Researcher: The target is a DUF2442 domain-containing protein from Campylobacter: MFCKITSVKALENYTLLIGFDDGKKFIYDILSLCEKFEVFRDLKTIKGLFKQVKIEPKGYALSWNSSIDISADEIYFGDTTKFVGG

The starting nanobody is: QVQLVESGGGLVQAGGSLRLSCAASRRIDEGYAVAWFRQAPGKEREFVAKIRWNIGFTTYGDSVKGRFTISRDKGKNTVYLQMDSLKPEDTAVYYCAAGETRISSTNPEIYEYWGQGTQVTVSS

The two are predicted to dock like this:
Amino acid sequence: MFCKITSVKALENYTLLIGFDDGKKFIYDILSLCEKFEVFRDLKTIKGLFKQVKIEPKGYALSWNSSIDISADEIYFGDTTKFVGG
Amino acid sequence: QVQLVESGGGLVQAGGSLRLSCAASRRIDEGYAVAWFRQAPGKEREFVAKIRWNIGFTTYGDSVKGRFTISRDKGKNTVYLQMDSLKPEDTAVYYCAAGETRISSTNPEIYEYWGQGTQVTVSS
């Protein structure tokens, strides 16, 4: 079960570079989520918020604030997730 | 305390379809997700699909992506798993589980509530 996040980097155009404990790395498209789900819209509309992403304890999720998060499995198996290494 | 009850399992020919239901005994918390796991004899429990209760965001394991669809009906406190294009390797006991969205994932140990499971058997 390699579904723990070990690294995250906010990239341009609302994308993330995310590493997992199985050594795999992915590019994940947050912009699509902002367009589909209201809860993510603040990431586009609040200046600086997108870059404040952090890894939750134990690596099971990313969060930006108390209201905005995404879990490791939602990234790892996401429809817009692109494998880039590992 | 939430009780989850799965139904809809059975015997089906390869290529066929089944629809599983997971009924909750009370309202599922807005911050929860509901997931399906499955376990075949001699294997570890495998993540199948997850839906966030409030927003409907869905996630699928690689082995079922494109064939299975998870959905929910908030008014009935029920989650569904539509299983199409079934294969013999889909044979397993299917479990419904619920837990908080911030606590991912494919790890079954983090889910707080579990159903008793329903058997799905796919014959060749």
């Amino acid at each position: 079960m390699f579904c723990k996040i070990t690294s995250v980097k906010a990239l341009e155009n609302y994308t993330l570079l995310i590493g997992f404990d199985d050594g795999k790395k992915f590019i994940y498209d947050i912009l699509s989520l902002c367009e589909k789900f209201e809860v993510f819209r603040d990431l586009k509309t609040i200046k600086g918020l997108f870059k404040q992403v952090k890894i939750e304890p134990k690596g099971y999720a990313l969060s930006w604030n108390s209201s905005i998060d995404i879990s490791a499995d939602e990234i790892y198996f996401g429809d817009t997730t692109k494998f880039v290494g590992g | 305390q939430v009780q989850l009850v799965e139904s809809g399992g059975g015997l089906v020919q390869a290529g066929g379809s089944l629809r599983l239901s997971c009924a909750a005994s009370r309202r599922i918390d807005e911050g929860y997700a509901v997931a399906w796991f499955r376990q075949a004899p001699g294997k570890e429990r495998e993540f199948v699909a997850k839906i966030r209760w409030n927003i409907g965001f869905t996630t699928y394991g690689d082995s079922v992506k494109g064939r299975f669809t998870i959905s929910r009906d908030k008014g009935k406190n029920t989650v569904y798993l539509q299983m199409d294009s079934l294969k013999p390797e889909d044979t397993a006991v299917y479990y419904c589980a619920a837990g908080e969205t911030r606590i991912s994932s494919t790890n079954p140990e983090i889910y707080e509530y579990w159903g008793q499971g329903t058997q799905v058997t796919v014959s060749s």

Modeller: All structures and binding effects discussed here come from computational prediction, not laboratory measurement.

Researcher: The first round changes binder Thr106 to Phe in CDR3, numbering sequentially along each chain. Is predicted binding enhanced?

Modeller: Yes, enhanced, and Phe106 enters the baseline, the best design so far. Threonine rests against only target Phe77, while phenylalanine also reaches Cys3, Ala72 and Tyr76. The ring probably fills a hydrophobic patch too wide for threonine.

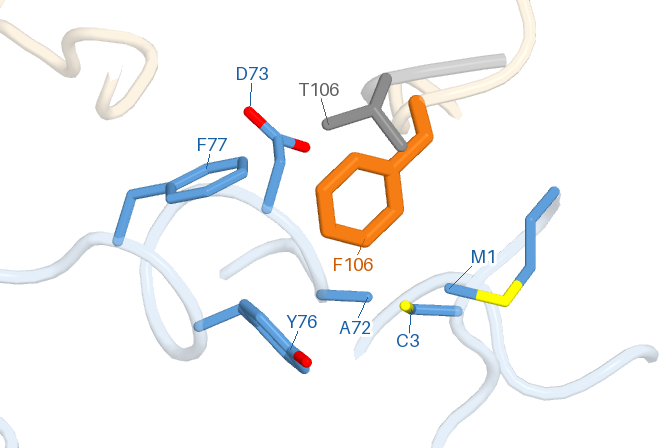
Thr106 to Phe, with the old side chain gray, the new one orange, and target residues including Cys3, Tyr76 and Phe77 blue. Each close-up shows one of several predicted models, with close polar atoms joined by dashes; the text follows the consensus of the predictions, so the two can differ.

Researcher: Is binding preserved with Phe57 to Ser in CDR2 and Ser105 to Glu in CDR3?

Modeller: No, it is predicted to fall sharply. In the baseline, Phe57 lies against target Leu33, Phe37 and Glu74, and Ser105 grazes target Tyr60 and Asp73. The variant cannot be placed reliably. Lost hydrophobic packing or repulsion from Asp73 could be responsible.

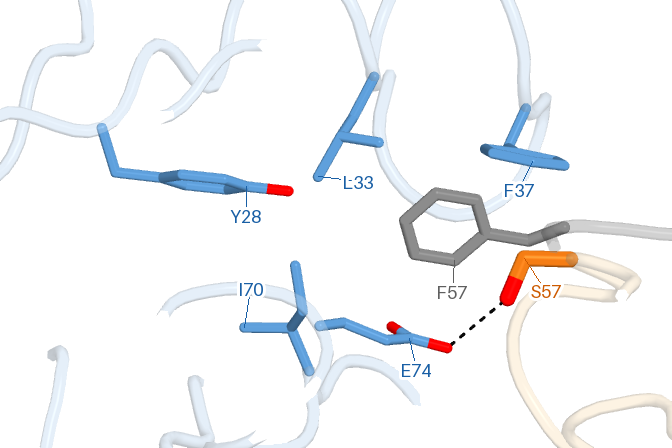
Phe57 to Ser, with target Leu33, Phe37 and Glu74.

Researcher: How does Gly31 to Lys in CDR1, with Thr101 to Arg in CDR3, compare with the baseline?

Modeller: It probably outperforms it by a wide margin, and both edits are kept. Position 31 makes no consistent contact before or after. Thr101 hydrogen-bonds to target Asp69, whereas Arg101 packs against that acid, forms a salt bridge with it and bonds to the target's Ser66 backbone. That suggests a role for arginine, though this round cannot separate the edits.

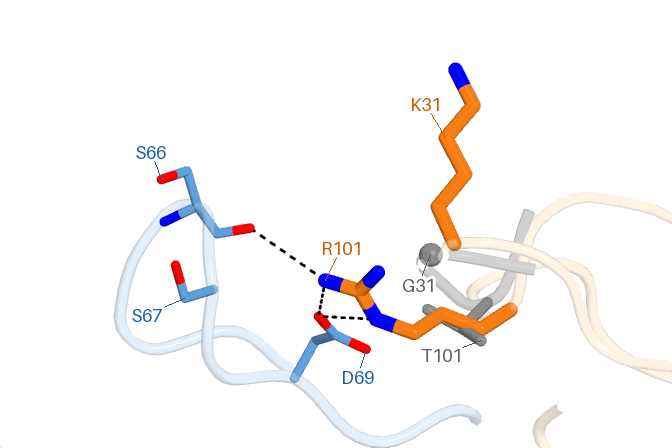
Thr101 to Arg and Gly31 to Lys, with target Ser66, Ser67 and Asp69.

Researcher: Will the target be bound less tightly after Arg102 to Leu in CDR3?

Modeller: Yes, less tightly in the prediction, so arginine stays. Leucine keeps the packing against target Ala61 and Asp69, but gives up salt bridges to Glu56 and Asp69 and hydrogen bonds to the Asn65 and Ser66 backbone. Binder Arg101 also loses its Ser66 bond. A greasy side chain may suit this polar patch poorly.

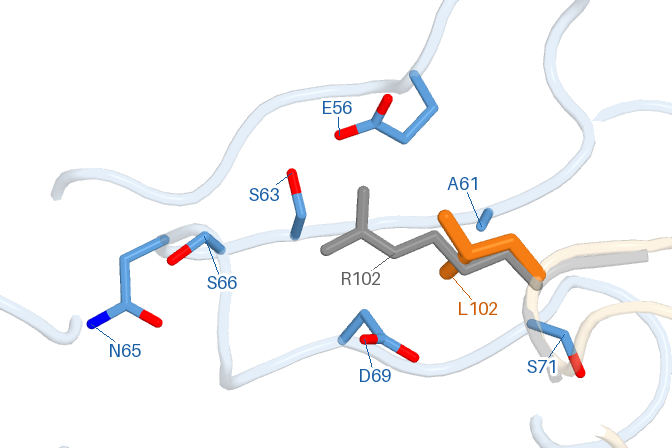
Arg102 to Leu, with target Glu56, Ala61 and Asp69.

Researcher: Is the Phe106 to Leu variant predicted to bind more strongly?

Modeller: No, it appears comparable, and phenylalanine stays. The ring now contacts target Phe2, Cys3, Ala72, Asp73, Tyr76 and Phe77. Leucine retains Phe2, Asp73 and Phe77, apparently enough coverage without being aromatic.

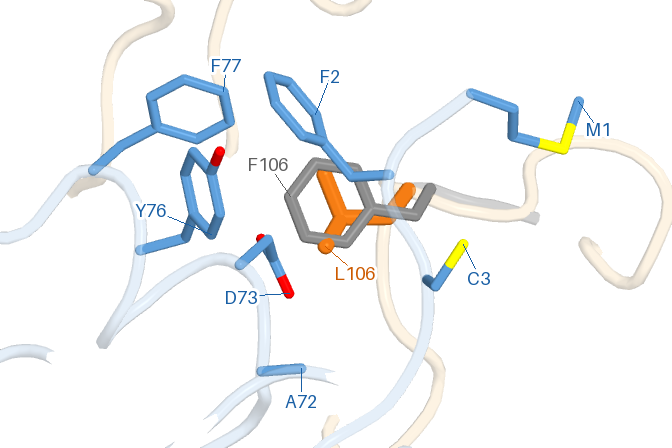
Phe106 to Leu, with target Phe2, Asp73 and Phe77.

Researcher: Does Arg102 to Asn enhance binding?

Modeller: No, predicted binding is essentially unaltered, so the baseline stands. Asparagine gives up arginine's salt bridges and only brushes target Tyr60, Ala61, Asp69 and Ser71. Those bridges therefore seem dispensable. Leucine's cost here more likely came from its nonpolar character or from disturbing binder Arg101.

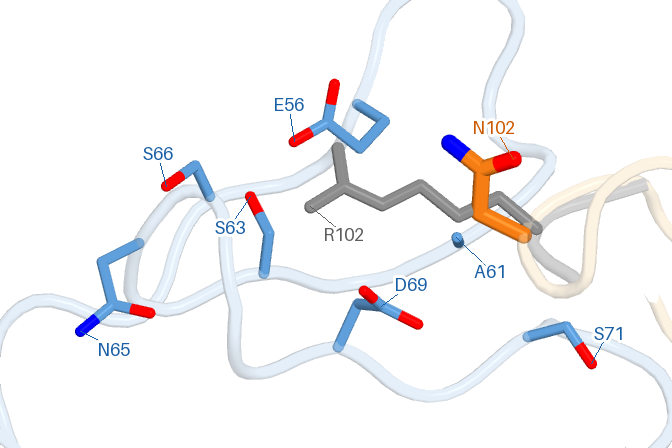
Arg102 to Asn, with target Glu56, Ala61, Asp69 and Ser71.

Researcher: Is binding preserved with Phe106 to Ile?

Modeller: No, modelled binding is reduced, and the edit is dropped. Of the ring's partners, isoleucine keeps only target Phe2 and Phe77, and binder Arg101 loses its bond to target Ser66. Since leucine is tolerated, shape probably matters: isoleucine branches closer to the backbone.

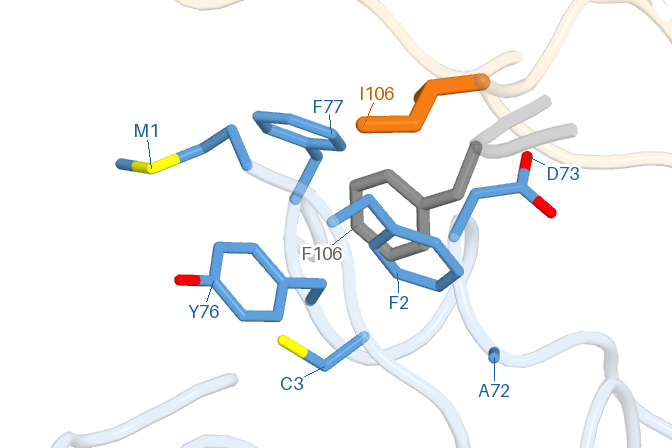
Phe106 to Ile, with target Phe2, Asp73 and Phe77.

Researcher: How does Arg101 to Lys fare against the baseline?

Modeller: It probably underperforms by a long way. Lysine only skims target Asp69 and Ser71, without arginine's salt bridge or Ser66 backbone bond, and binder Arg102 loses its bond to target Asn65. Positive charge alone seems insufficient. Arginine's broad, flat tip can engage an acid and a backbone together.

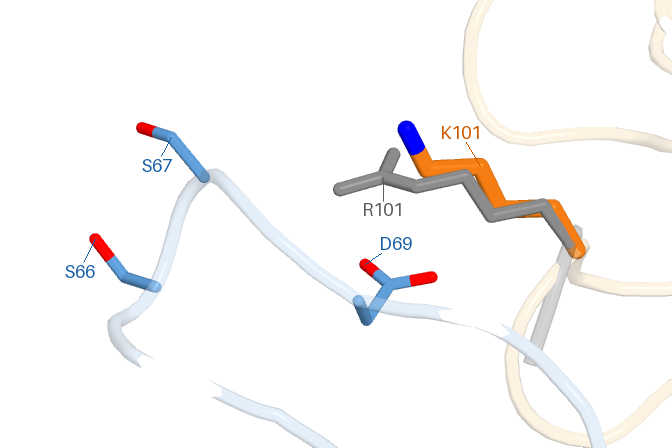
Arg101 to Lys, with target Ser66, Ser67 and Asp69.

Researcher: Will Phe106 to Tyr loosen binding?

Modeller: Yes, binding is expected to be much looser. Tyrosine gains a hydrogen bond to the target's Cys3 backbone but loses Ala72 and Tyr76. Elsewhere, binder Thr59 gains contact with target Phe77, while binder Arg101 loses its bond to target Ser66. Accommodating the hydroxyl may shift the ring and its loop, costing more than the new bond returns.

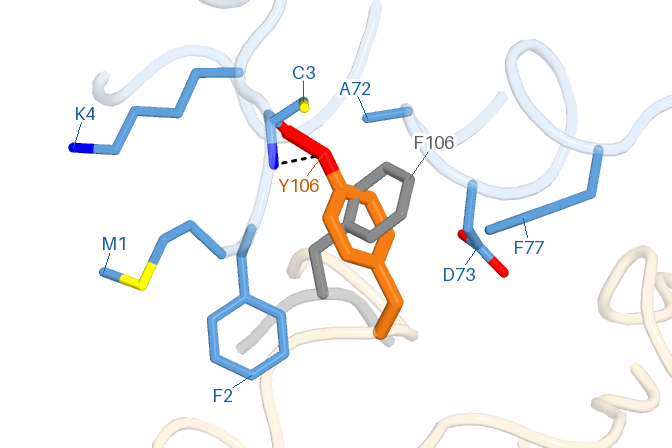
Phe106 to Tyr, with target Phe2, Cys3, Ala72 and Phe77.

Researcher: Is Phe57 to Tyr with Phe106 to Val predicted to bind more strongly?

Modeller: No, it appears to bind far more weakly. Tyr57 keeps target Leu33, Phe37 and Glu74 but loses Ile70, and Val106 touches only target Asp73. Among other shifts, binder Phe47 leaves target Phe77. Valine is small and branched like isoleucine, making it a plausible cause, but Tyr57 may contribute.

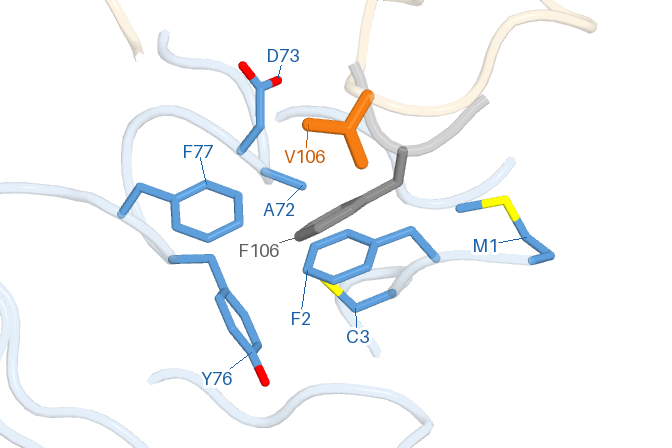
Phe106 to Val, with target Asp73, Tyr76 and Phe77.

Researcher: Is binding enhanced by Phe57 to Arg together with Phe106 to Ile?

Modeller: No, computed binding is greatly diminished. Arg57 loses target Ile70 while adding a salt bridge to Glu74 and hydrogen bonds to Tyr28 and the Glu74 backbone. Ile106 reaches only target Met1 and Phe77, and binder Ser105 loses its backbone bond to target Asp73. Isoleucine is already unfavorable alone, and the new polar contacts do not rescue it.

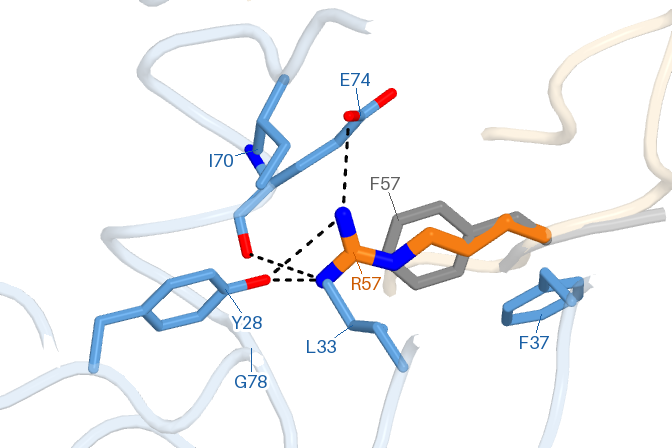
Phe57 to Arg, with target Tyr28, Ile70 and Glu74.

Researcher: Is binding preserved with Ser105 to Ala and Asn107 to Asp, both in CDR3?

Modeller: Preserved and improved, by prediction, so both join the baseline. Ala105 gives up serine's side-chain hydrogen bond to target Asp73 but keeps the backbone bond and packing. Asp107 retains asparagine's contact with target Phe2 and adds packing and a hydrogen bond with Tyr60. A carboxylate is a good partner for a tyrosine hydroxyl, although either edit could supply the gain.

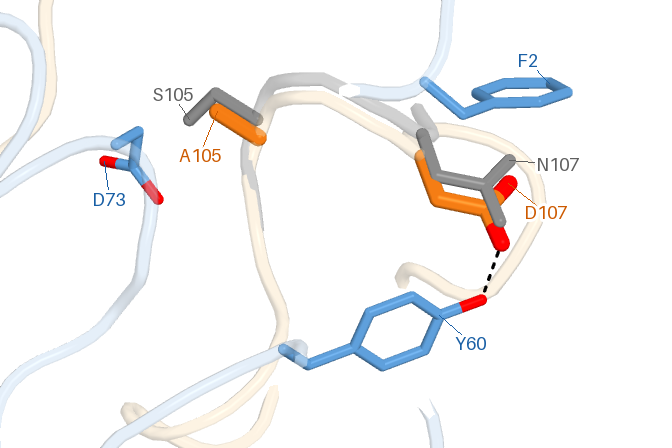
Asn107 to Asp and Ser105 to Ala, with target Phe2, Tyr60 and Asp73.

Researcher: How does Asp107 to Thr compare with that baseline?

Modeller: It probably matches it, and aspartate stays. Threonine still sits against target Phe2 and Tyr60 but lacks the hydrogen bond, so that bond is unlikely to explain the previous round by itself.

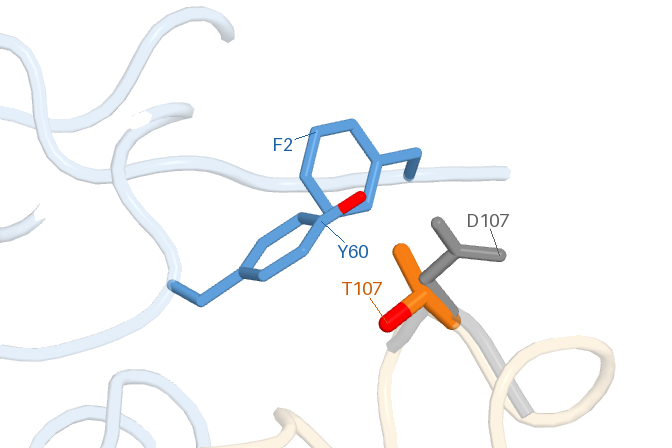
Asp107 to Thr, with target Phe2 and Tyr60.

Researcher: Will the target be held less tightly after Arg102 to Thr and Ser104 to Met in CDR3?

Modeller: Yes, far less tightly, as modelled. Thr102 touches target Ala61 and Asp69 without arginine's polar bonds. Met104 extends beyond serine's contact with target Tyr60 to Phe2 and Cys3. Meanwhile, binder Arg101, Phe106 and Asp107 lose interactions with target Ser66, Ala72 and Tyr60, respectively. Methionine may crowd the loop, but its effect is not isolated.

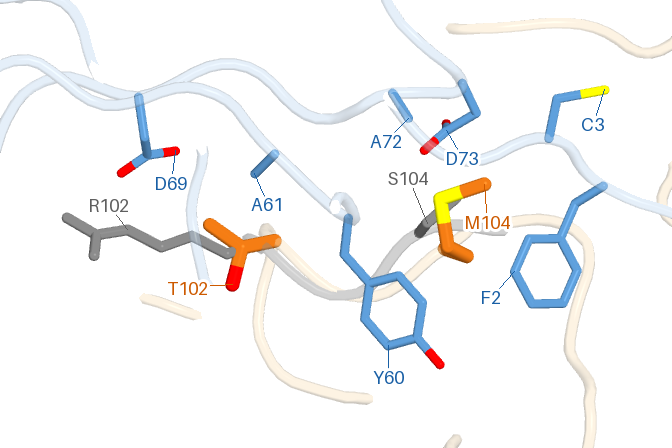
Arg102 to Thr and Ser104 to Met, with target Phe2, Tyr60 and Asp69.

Researcher: Is Lys50 to His in CDR2, with Ser104 to Val, predicted to strengthen binding?

Modeller: No, it appears much weaker. In the baseline, Lys50 forms salt bridges with target Asp73 and Glu74 and a hydrogen bond with Ser71, while Ser104 lies against target Tyr60. The variant has no dependable placement, so its contacts cannot explain the result. Histidine, shorter and mostly neutral, would plausibly serve those acids poorly.

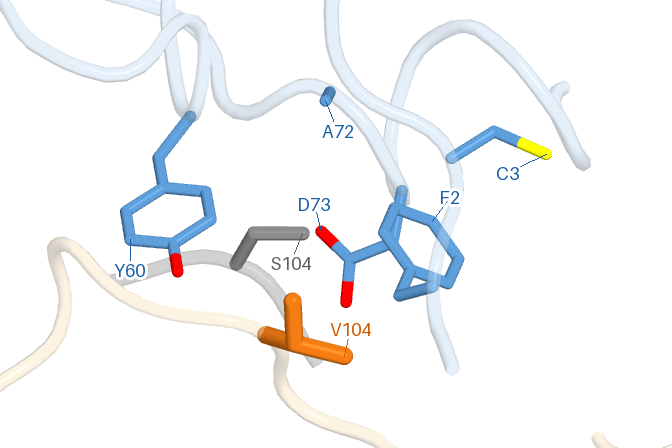
Ser104 to Val, with target Phe2, Tyr60 and Asp73.

Researcher: Does Arg101 to Asn enhance binding?

Modeller: No, predicted binding is diminished. Asparagine hydrogen-bonds to target Asp69, as the original threonine does, but lacks the salt bridge and the Ser66 backbone bond. This again suggests that arginine's reach and charge work together.

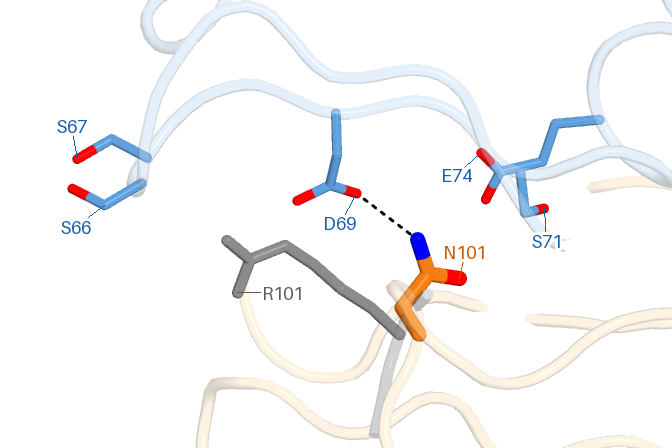
Arg101 to Asn, with target Ser66 and Asp69.

Researcher: Which design is best overall?

Modeller: The one carrying Gly31 to Lys, Thr101 to Arg, Ser105 to Ala, Thr106 to Phe and Asn107 to Asp. It is predicted to bind far better than the start, with a confidently modelled interface: QVQLVESGGGLVQAGGSLRLSCAASRRIDEKYAVAWFRQAPGKEREFVAKIRWNIGFTTYGDSVKGRFTISRDKGKNTVYLQMDSLKPEDTAVYYCAAGERRISAFDPEIYEYWGQGTQVTVSS

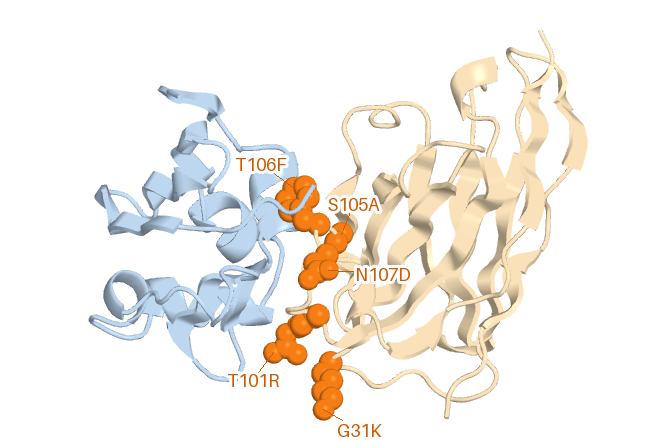
The final complex, with the target pale blue, the binder pale orange and the changed side chains as orange spheres.

Researcher: What does this target want from a binder?

Modeller: The predictions favor positive side chains facing its acids, with hydrophobic packing alongside. At binder position 101 they prefer arginine, which spans target Asp69 and the Ser66 backbone, to lysine or asparagine. At 106 they favor phenylalanine or leucine against target Phe2 and Phe77, and disfavor tyrosine and side chains that branch near the backbone.

The best design also keeps binder Lys50 and Arg52 against the target's Asp69, Asp73 and Glu74 cluster, binder Phe57 against target Leu33 and Phe37, and a small serine at binder 104. That evidence is less direct, since Arg52 is never edited and the others change only in paired edits.

Binder position 102 accepts arginine or asparagine, but fares worse with leucine. Alanine suits 105 alongside aspartate or threonine at 107. Finally, the predictions discourage trading well-fitted packing for extra polar bonds, or unsettling the hold of binder Arg101 on the target's backbone.